Researcher: A phenylalanine flanked by acidic residues and methionines marks this largely helical site on Rad50, a DNA repair protein from Aliarcobacter.

The target sequence, possibly a single domain, is MITIQMKLKDIIEKIMIPKSKAFLNELDEMIKNHSSSEDDLEAKKDMEYFLEELQTILKAIDNNQINDKEAEEIYEKINFMLEMHENIHLDN

The starting nanobody is QVQLQESGGGLVQAGGSLRLSCAVSGIDISSVMLYWYRQAPGKQRELVAIIIGQNLKDYADSAKGRFTISRDNTKNTVYLQMDNLKPEDTAVYYCNAQSLLGEYWGQGTQVTVSS

Predicted complex (target, then binder):
């Protein structure tokens, strides 16, 4: 049986963390090469908070501290974010 | 303690403009996704605008082309600029902040658009 906690852990480890780290590396290269904007520095701060939150969730899953309802809500937020990156729209 | 405080509502004539502000304390707005919702009397609350990070913005169809969401990280504040207002925009407007682990609401600000 695949639980929602297992789905959530999988999407975080296999998709969200790798994407977040790749984006953070791109921002770091832009800063290092003196090609960054203030928007890029703000995006880096945003991404650092997000990555920290992902790590907190993984730890909570491993410690059995996230119930089904909480995991479903987080999973839906992550899927919404992925959809926003591909198609900017408001779902009804 | 996280608090969201909306301001900038009021009475305005149709065709006019208002700028709503949502001052956030207790959490850095860089750590949350930011939303504006509205609720007219007798209707369900509806999403008006969303901003994720700096660049991902989207709007309900009823708001596109007239409303603009923005944020100012130095003031820890999110805004909704509302132009060409119509009587159907009359509602209580709510600021909402969400992280993966949390959700926070303001108490709302009334916007009334007279014809």
């Amino acid at each position: 049986m695949i639980t929602i906690q297992m789905k959530l852990k999988d999407i975080i480890e296999k998709i969200m963390i790798p994407k977040s780290k790749a984006f953070l590396n791109e921002l770091d290269e832009m800063i290092k090469n003196h090609s960054s904007s203030e928007d890029d520095l703000e995006a880096k701060k945003d991404m650092e908070y997000f990555l920290e939150e992902l790590q907190t969730i993984l730890k909570a899953i491993d410690n059995n501290q996230i119930n089904d309802k909480e995991a479903e809500e987080i999973y839906e937020k992550i899927n919404f974010m992925l959809e926003m990156h591909e198609n900017i729209h408001l779902d009804n | 303690q996280v608090q969201l405080q909306e301001s900038g509502g009021g009475l305005v004539q149709a065709g006019g403009s208002l700028r709503l502000s949502c001052a956030v304390s207790g959490i850095d707005i860089s750590s949350v996704m930011l939303y504006w919702y509205r609720q007219a009397p007798g209707k369900q609350r509806e999403l008006v605008a969303i901003i994720i990070g700096q660049n991902l913005k989207d709007y309900a169809d009823s708001a596109k082309g007239r409303f603009t969401i923005s944020r100012d990280n130095t003031k820890n504040t999110v805004y909704l600029q509302m132009d060409n207002l119509k009587p159907e925009d009359t509602a209580v407007y709510y600021c909402n902040a969400q992280s993966l682990l949390g959700e926070y609401w303001g108490q709302g600000t009334q916007v009334t658009v007279s014809s």

Numbering sequentially along each chain, how do they meet?

Modeller: All structures and binding outcomes here are computed, and none is measured. The binder's CDR3 loop sets Leu100 among target Phe50, Leu54, Ile57 and Ile74. CDR2 covers the helix bearing target Phe80 and Met84, while CDR1 lies along target Lys45, Asp46 and Tyr49.

Researcher: In the binder, glycine 53 to isoleucine with leucine 101 to arginine: keep or toss?

Modeller: Toss; predicted binding worsens. Ile53 reaches target Met47 and Phe50. Arg101 forms a salt bridge with target Glu70 but loses leucine's backbone hydrogen bond to target Glu53. Binder Asp28 also loses its salt bridge to target Lys45, so the losses may outweigh the gains.

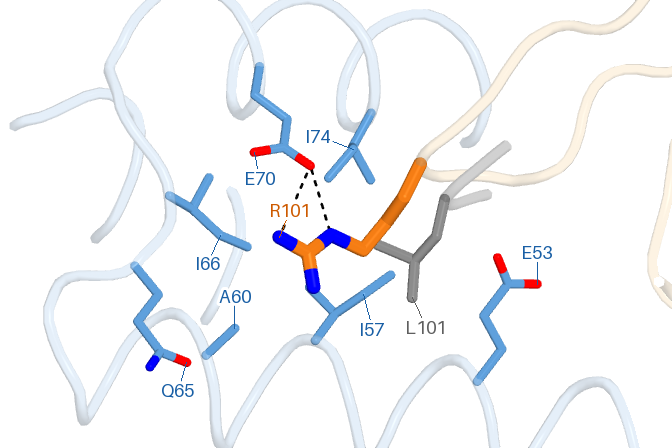
Leucine 101 to arginine near target Glu53, Ile57 and Glu70, with the old side chain gray, the new one orange and target residues blue. In every panel, a dashed line is a polar contact in that particular model; the description keeps to bonds found in a majority of the models.

Researcher: Is glutamine 54 to arginine with serine 99 to alanine deleterious?

Modeller: Yes, severely, and no reliable complex is predicted. Gln54 rests against target Asp39 in the parent sequence. Alanine lacks the hydroxyl with which Ser99 can bond to target Glu53, though either mutation could be responsible.

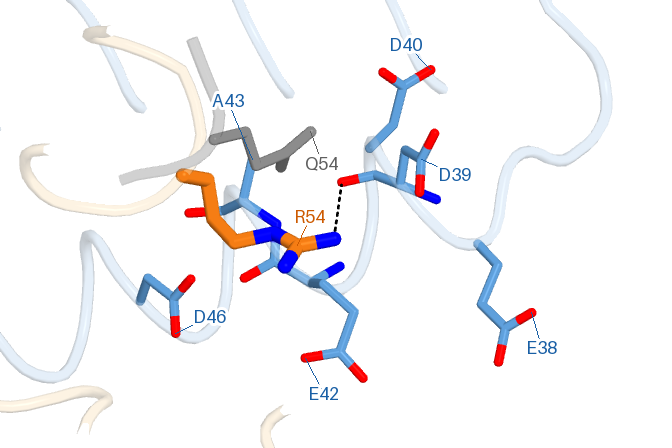
Glutamine 54 to arginine near target Asp39, Glu42 and Asp46.

Researcher: Is serine 30 to histidine, with glycine 53 to isoleucine and leucine 101 to arginine, an improvement or a regression?

Modeller: A large predicted improvement, making this the parent sequence. His30 retains serine's packing against target Lys45, Asp46 and Tyr49, and its longer reach shifts the hydrogen bond from Asp46 to Glu42. Ile53 meets target Phe50 and Met81, and Arg101 pairs with target Glu70. Only histidine separates this from the first mutant, so it earns credit in this combination.

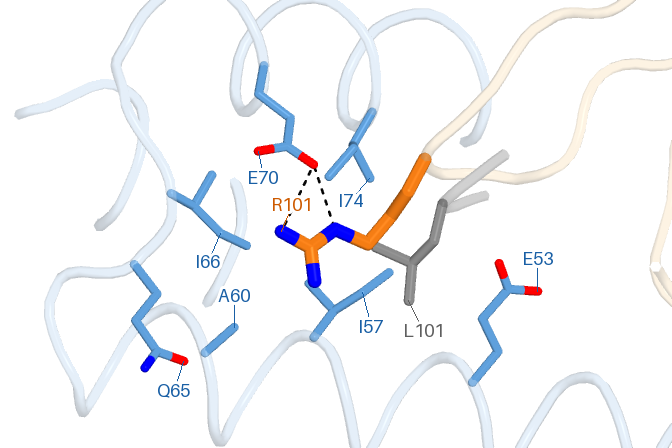
Leucine 101 to arginine near target Ile57, Ile66 and Glu70.

Researcher: Does histidine 30 to asparagine with serine 31 to alanine disrupt association?

Modeller: Yes, predicted association weakens. Asn30 bonds to target Asp46 instead of Glu42. Ala31 stays against target Tyr49 but loses Phe50 and the hydrogen bond to Glu53. Either loss could matter.

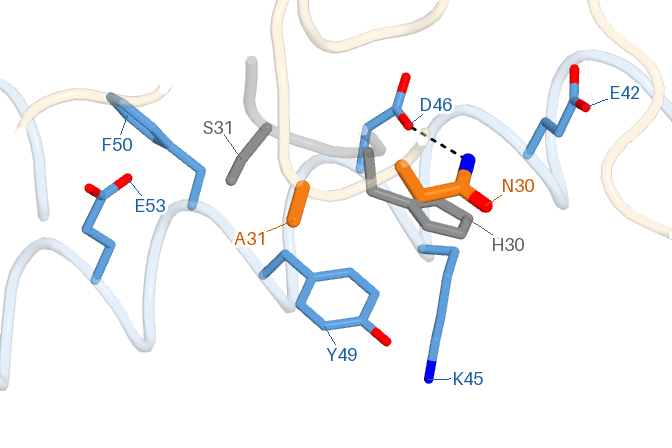
Histidine 30 to asparagine and serine 31 to alanine near target Glu42, Asp46, Tyr49 and Glu53.

Researcher: Serine 31 to valine, isoleucine 50 to methionine and arginine 101 to serine: keep or toss?

Modeller: Toss; predicted binding falls sharply, with no dependable placement. Valine lacks Ser31's hydroxyl, and serine cannot replace Arg101's salt bridge to target Glu70. Methionine also alters the side chain facing target Phe80 and Met84.

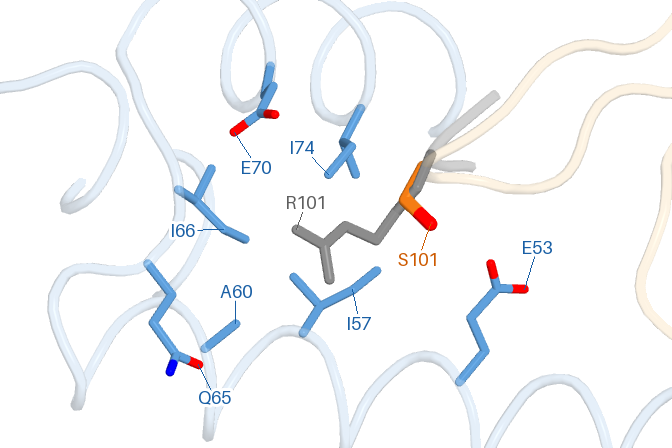
Arginine 101 to serine near target Ile57, Ile66 and Glu70.

Researcher: Is histidine 30 to phenylalanine, with tyrosine 35 to valine and glutamine 54 to arginine, deleterious?

Modeller: Yes, strongly so in the prediction. Phe30 packs against target Lys45 and Tyr49 but cannot hydrogen-bond to Glu42. Val35 loses tyrosine's light touch on target Phe80. Arg54 keeps target Phe23 but gives up Met47 and a backbone bond to Asp46.

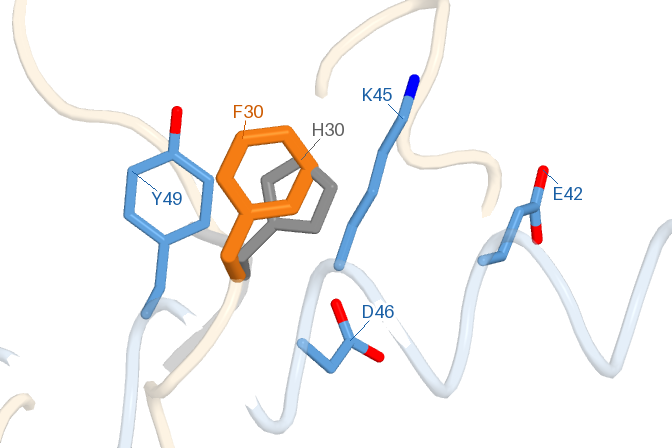
Histidine 30 to phenylalanine near target Glu42, Lys45 and Tyr49.

Researcher: Isoleucine 53 to valine, serine 99 to leucine and leucine 100 to tryptophan: improvement or regression?

Modeller: A large predicted regression, with the binder docked differently. Trp100 moves toward target Met16, Met47 and His85, Leu99 trades target Lys77 for Phe80, and Val53 shifts to target Ile74. Tryptophan may be too bulky for leucine's pocket.

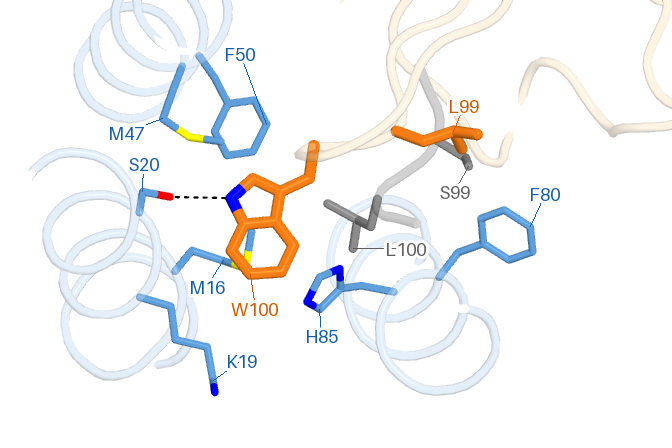
Leucine 100 to tryptophan and serine 99 to leucine near target Met16, Phe50 and Phe80, with the old binder laid onto the new pose.

Researcher: Does lysine 57 to phenylalanine with arginine 101 to histidine disrupt association?

Modeller: Yes, badly; the prediction yields no trustworthy complex. Binder Lys57 only grazes target Met84 and Ile88. Histidine, shorter than arginine and mostly neutral, probably cannot sustain the salt bridge to target Glu70.

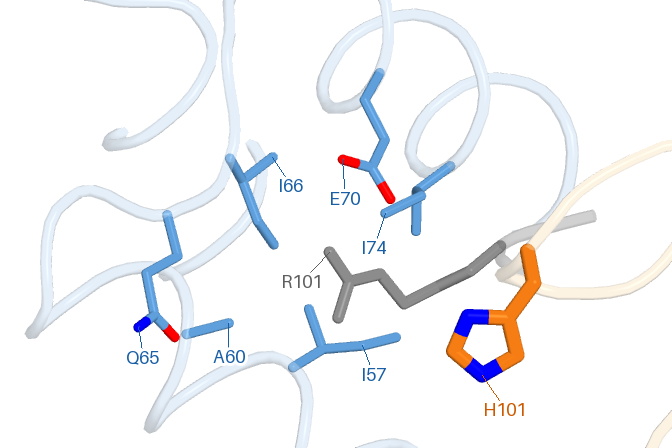
Arginine 101 to histidine near target Ile66 and Glu70, with the mutant laid onto the parent's pose.

Researcher: Asparagine 55 to leucine, lysine 57 to tryptophan and leucine 100 to tyrosine: keep or toss?

Modeller: Toss; predicted binding is far worse and the placement uncertain. Binder Asn55 and Lys57 are peripheral, whereas Leu100 nestles between target Phe50, Ile57 and Ile74. A large, polar-tipped ring there is the likeliest problem.

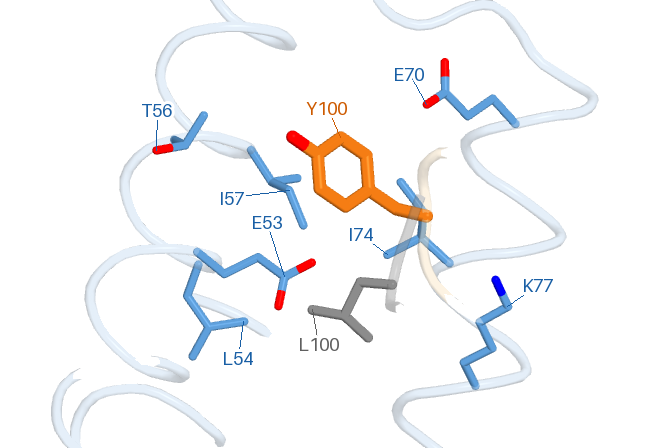
Leucine 100 to tyrosine near target Leu54, Ile57 and Ile74, with the mutant laid onto the parent's pose.

Researcher: Is asparagine 55 to serine with arginine 101 to aspartate deleterious?

Modeller: Yes, very; no convincing complex is predicted. Asn55 merely brushes target Asp46, but aspartate replaces the partner of target Glu70 with a like charge, which plausibly repels it.

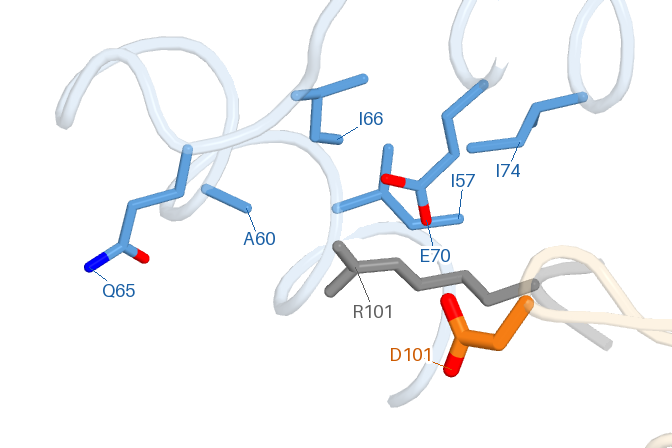
Arginine 101 to aspartate near target Ile66 and Glu70, with the mutant laid onto the parent's pose.

Researcher: Aspartate 28 to isoleucine with aspartate 58 to lysine: improvement or regression?

Modeller: A predicted improvement, and both carry forward. Ile28 packs against target Tyr49 without aspartate's hydrogen bond, position 58 still skims target Met84, and binder His30 gains a bond to target Asp46. These contacts explain little, but shedding negative charge may suit an acidic target.

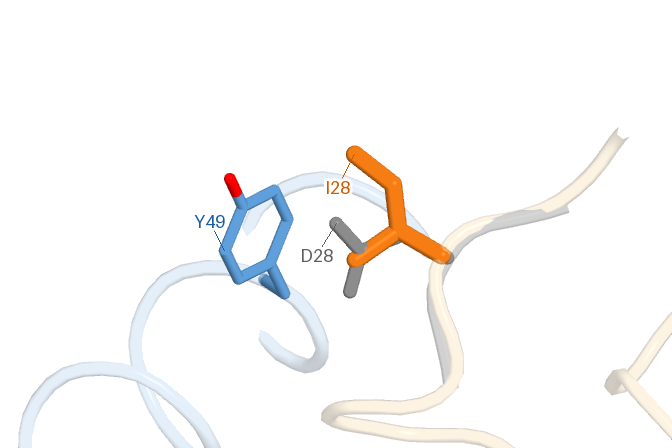
Aspartate 28 to isoleucine beside target Tyr49.

Researcher: Does serine 31 to aspartate, with isoleucine 52 to threonine and serine 99 to valine, disrupt association?

Modeller: Yes, predicted association is much weaker. Asp31 turns a hydrogen bond with target Glu53 into a close meeting of like charges. The smaller, more polar Thr52 holds target Met84 but loses Met81. Val99 preserves the backbone bond to target Lys77.

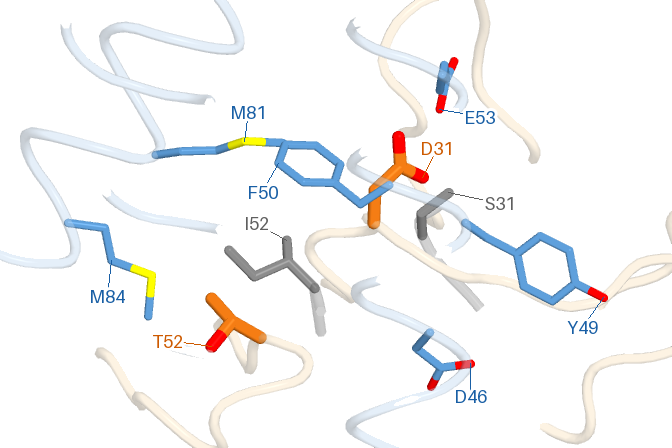
Serine 31 to aspartate and isoleucine 52 to threonine near target Glu53, Met81 and Met84.

Researcher: Tyrosine 35 to glutamate with leucine 100 to isoleucine: keep or toss?

Modeller: Toss; predicted binding drops steeply, without a reliable pose. Glutamate brings charge toward target Phe80, while isoleucine branches closer to the backbone and may fit leucine's pocket poorly. Their effects cannot be separated.

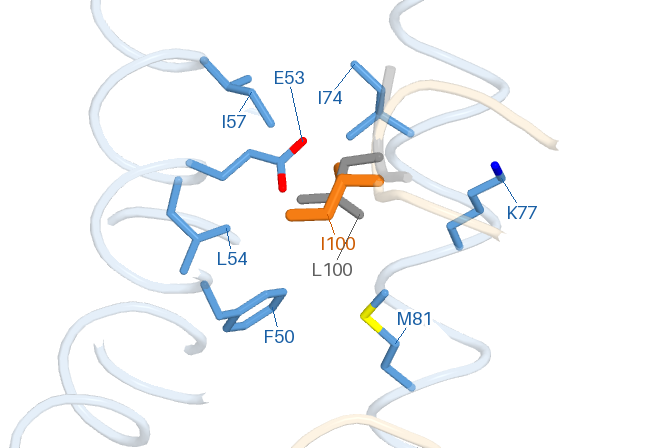
Leucine 100 to isoleucine near target Phe50, Ile57 and Ile74.

Researcher: Is lysine 57 to serine with leucine 100 to arginine deleterious?

Modeller: Yes, heavily, with no credible docking predicted. Binder Lys57 has little contact to lose, but Arg100 would push a charge into the hydrophobic pocket beside target Lys77, probably at high cost.

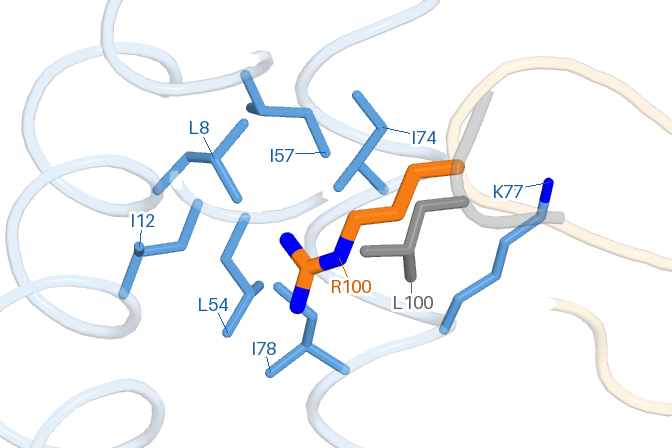
Leucine 100 to arginine near target Leu54, Ile74 and Lys77, with the mutant laid onto the parent's pose.

Researcher: Serine 31 to glycine, tyrosine 35 to tryptophan and leucine 100 to proline: improvement or regression?

Modeller: A large predicted regression, with no settled pose. Glycine removes a hydroxyl and tryptophan adds bulk near target Phe80. Proline lacks a backbone NH and restricts the loop, which may upset Leu100's backbone bonds to target Glu53 and Lys77.

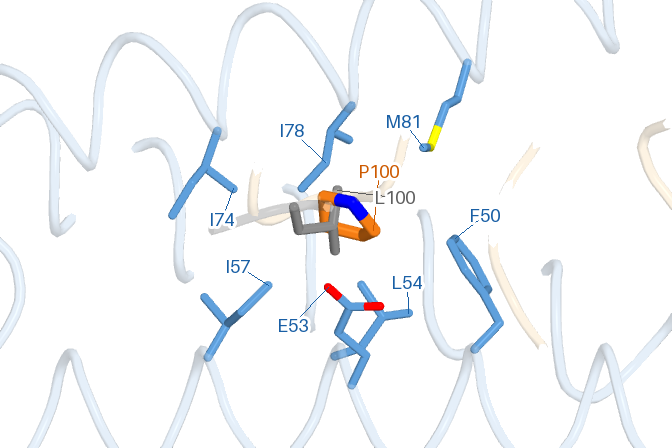
Leucine 100 to proline near target Phe50, Glu53 and Ile57.

Researcher: Does serine 31 to glycine, with isoleucine 50 to valine and glycine 102 to serine, disrupt association?

Modeller: No, predicted association is promoted, and all are kept. Gly31 exchanges serine's contacts for a backbone bond to target Asp46, while binder Ser99 takes up target Glu53 and His30 bonds to target Glu42. Val50 touches target Met84 as well as Phe80, and Ser102 retains the backbone bond to target Lys77. The loops may simply settle better together.

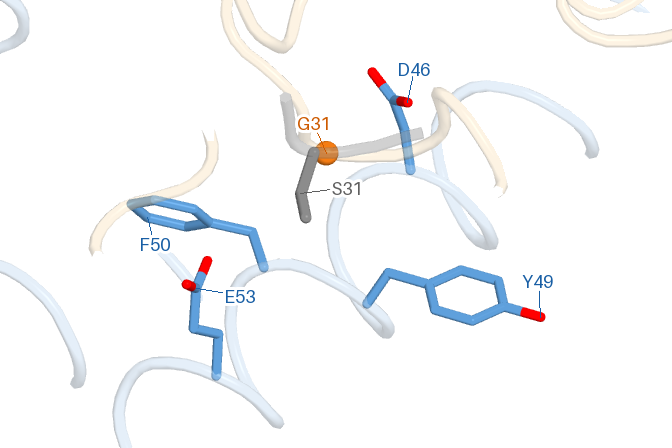
Serine 31 to glycine near target Asp46, Tyr49 and Glu53.

Researcher: Which design is best overall?

Modeller: That last mutant, predicted to bind far better than the start, with a confidently modelled interface: QVQLQESGGGLVQAGGSLRLSCAVSGIIIHGVMLYWYRQAPGKQRELVAVIIIQNLKKYADSAKGRFTISRDNTKNTVYLQMDNLKPEDTAVYYCNAQSLRSEYWGQGTQVTVSS

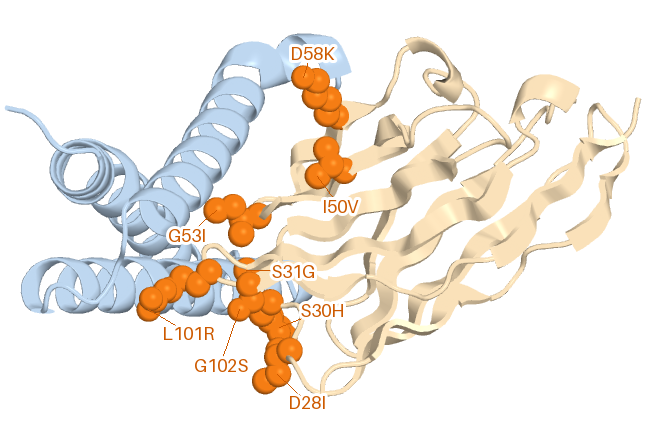
The final complex, with the target pale blue, the binder pale orange and side chains differing from the start as orange spheres.

Researcher: What does this target want from a binder?

Modeller: The predictions favor leucine at binder position 100, filling the pocket around target Phe50, Ile57 and Ile74, with the CDR3 backbone bonded to target Glu53 and Lys77. Aliphatic side chains at binder positions 50, 52, 53 and 56 suit the hydrophobic stretch from target Phe80 to Ile88. The acidic rim favors donors and positive charges: binder His30 for target Glu42, Arg71 for Asp46, Ser99 for Glu53 and, in the designs carrying His30, Arg101 for Glu70. Binder position 31 does best as glycine or serine.

The predictions argue against replacing Leu100, putting acids at 31 or 101, or using arginine at 54, although each of those warnings rests on mutants with several changes.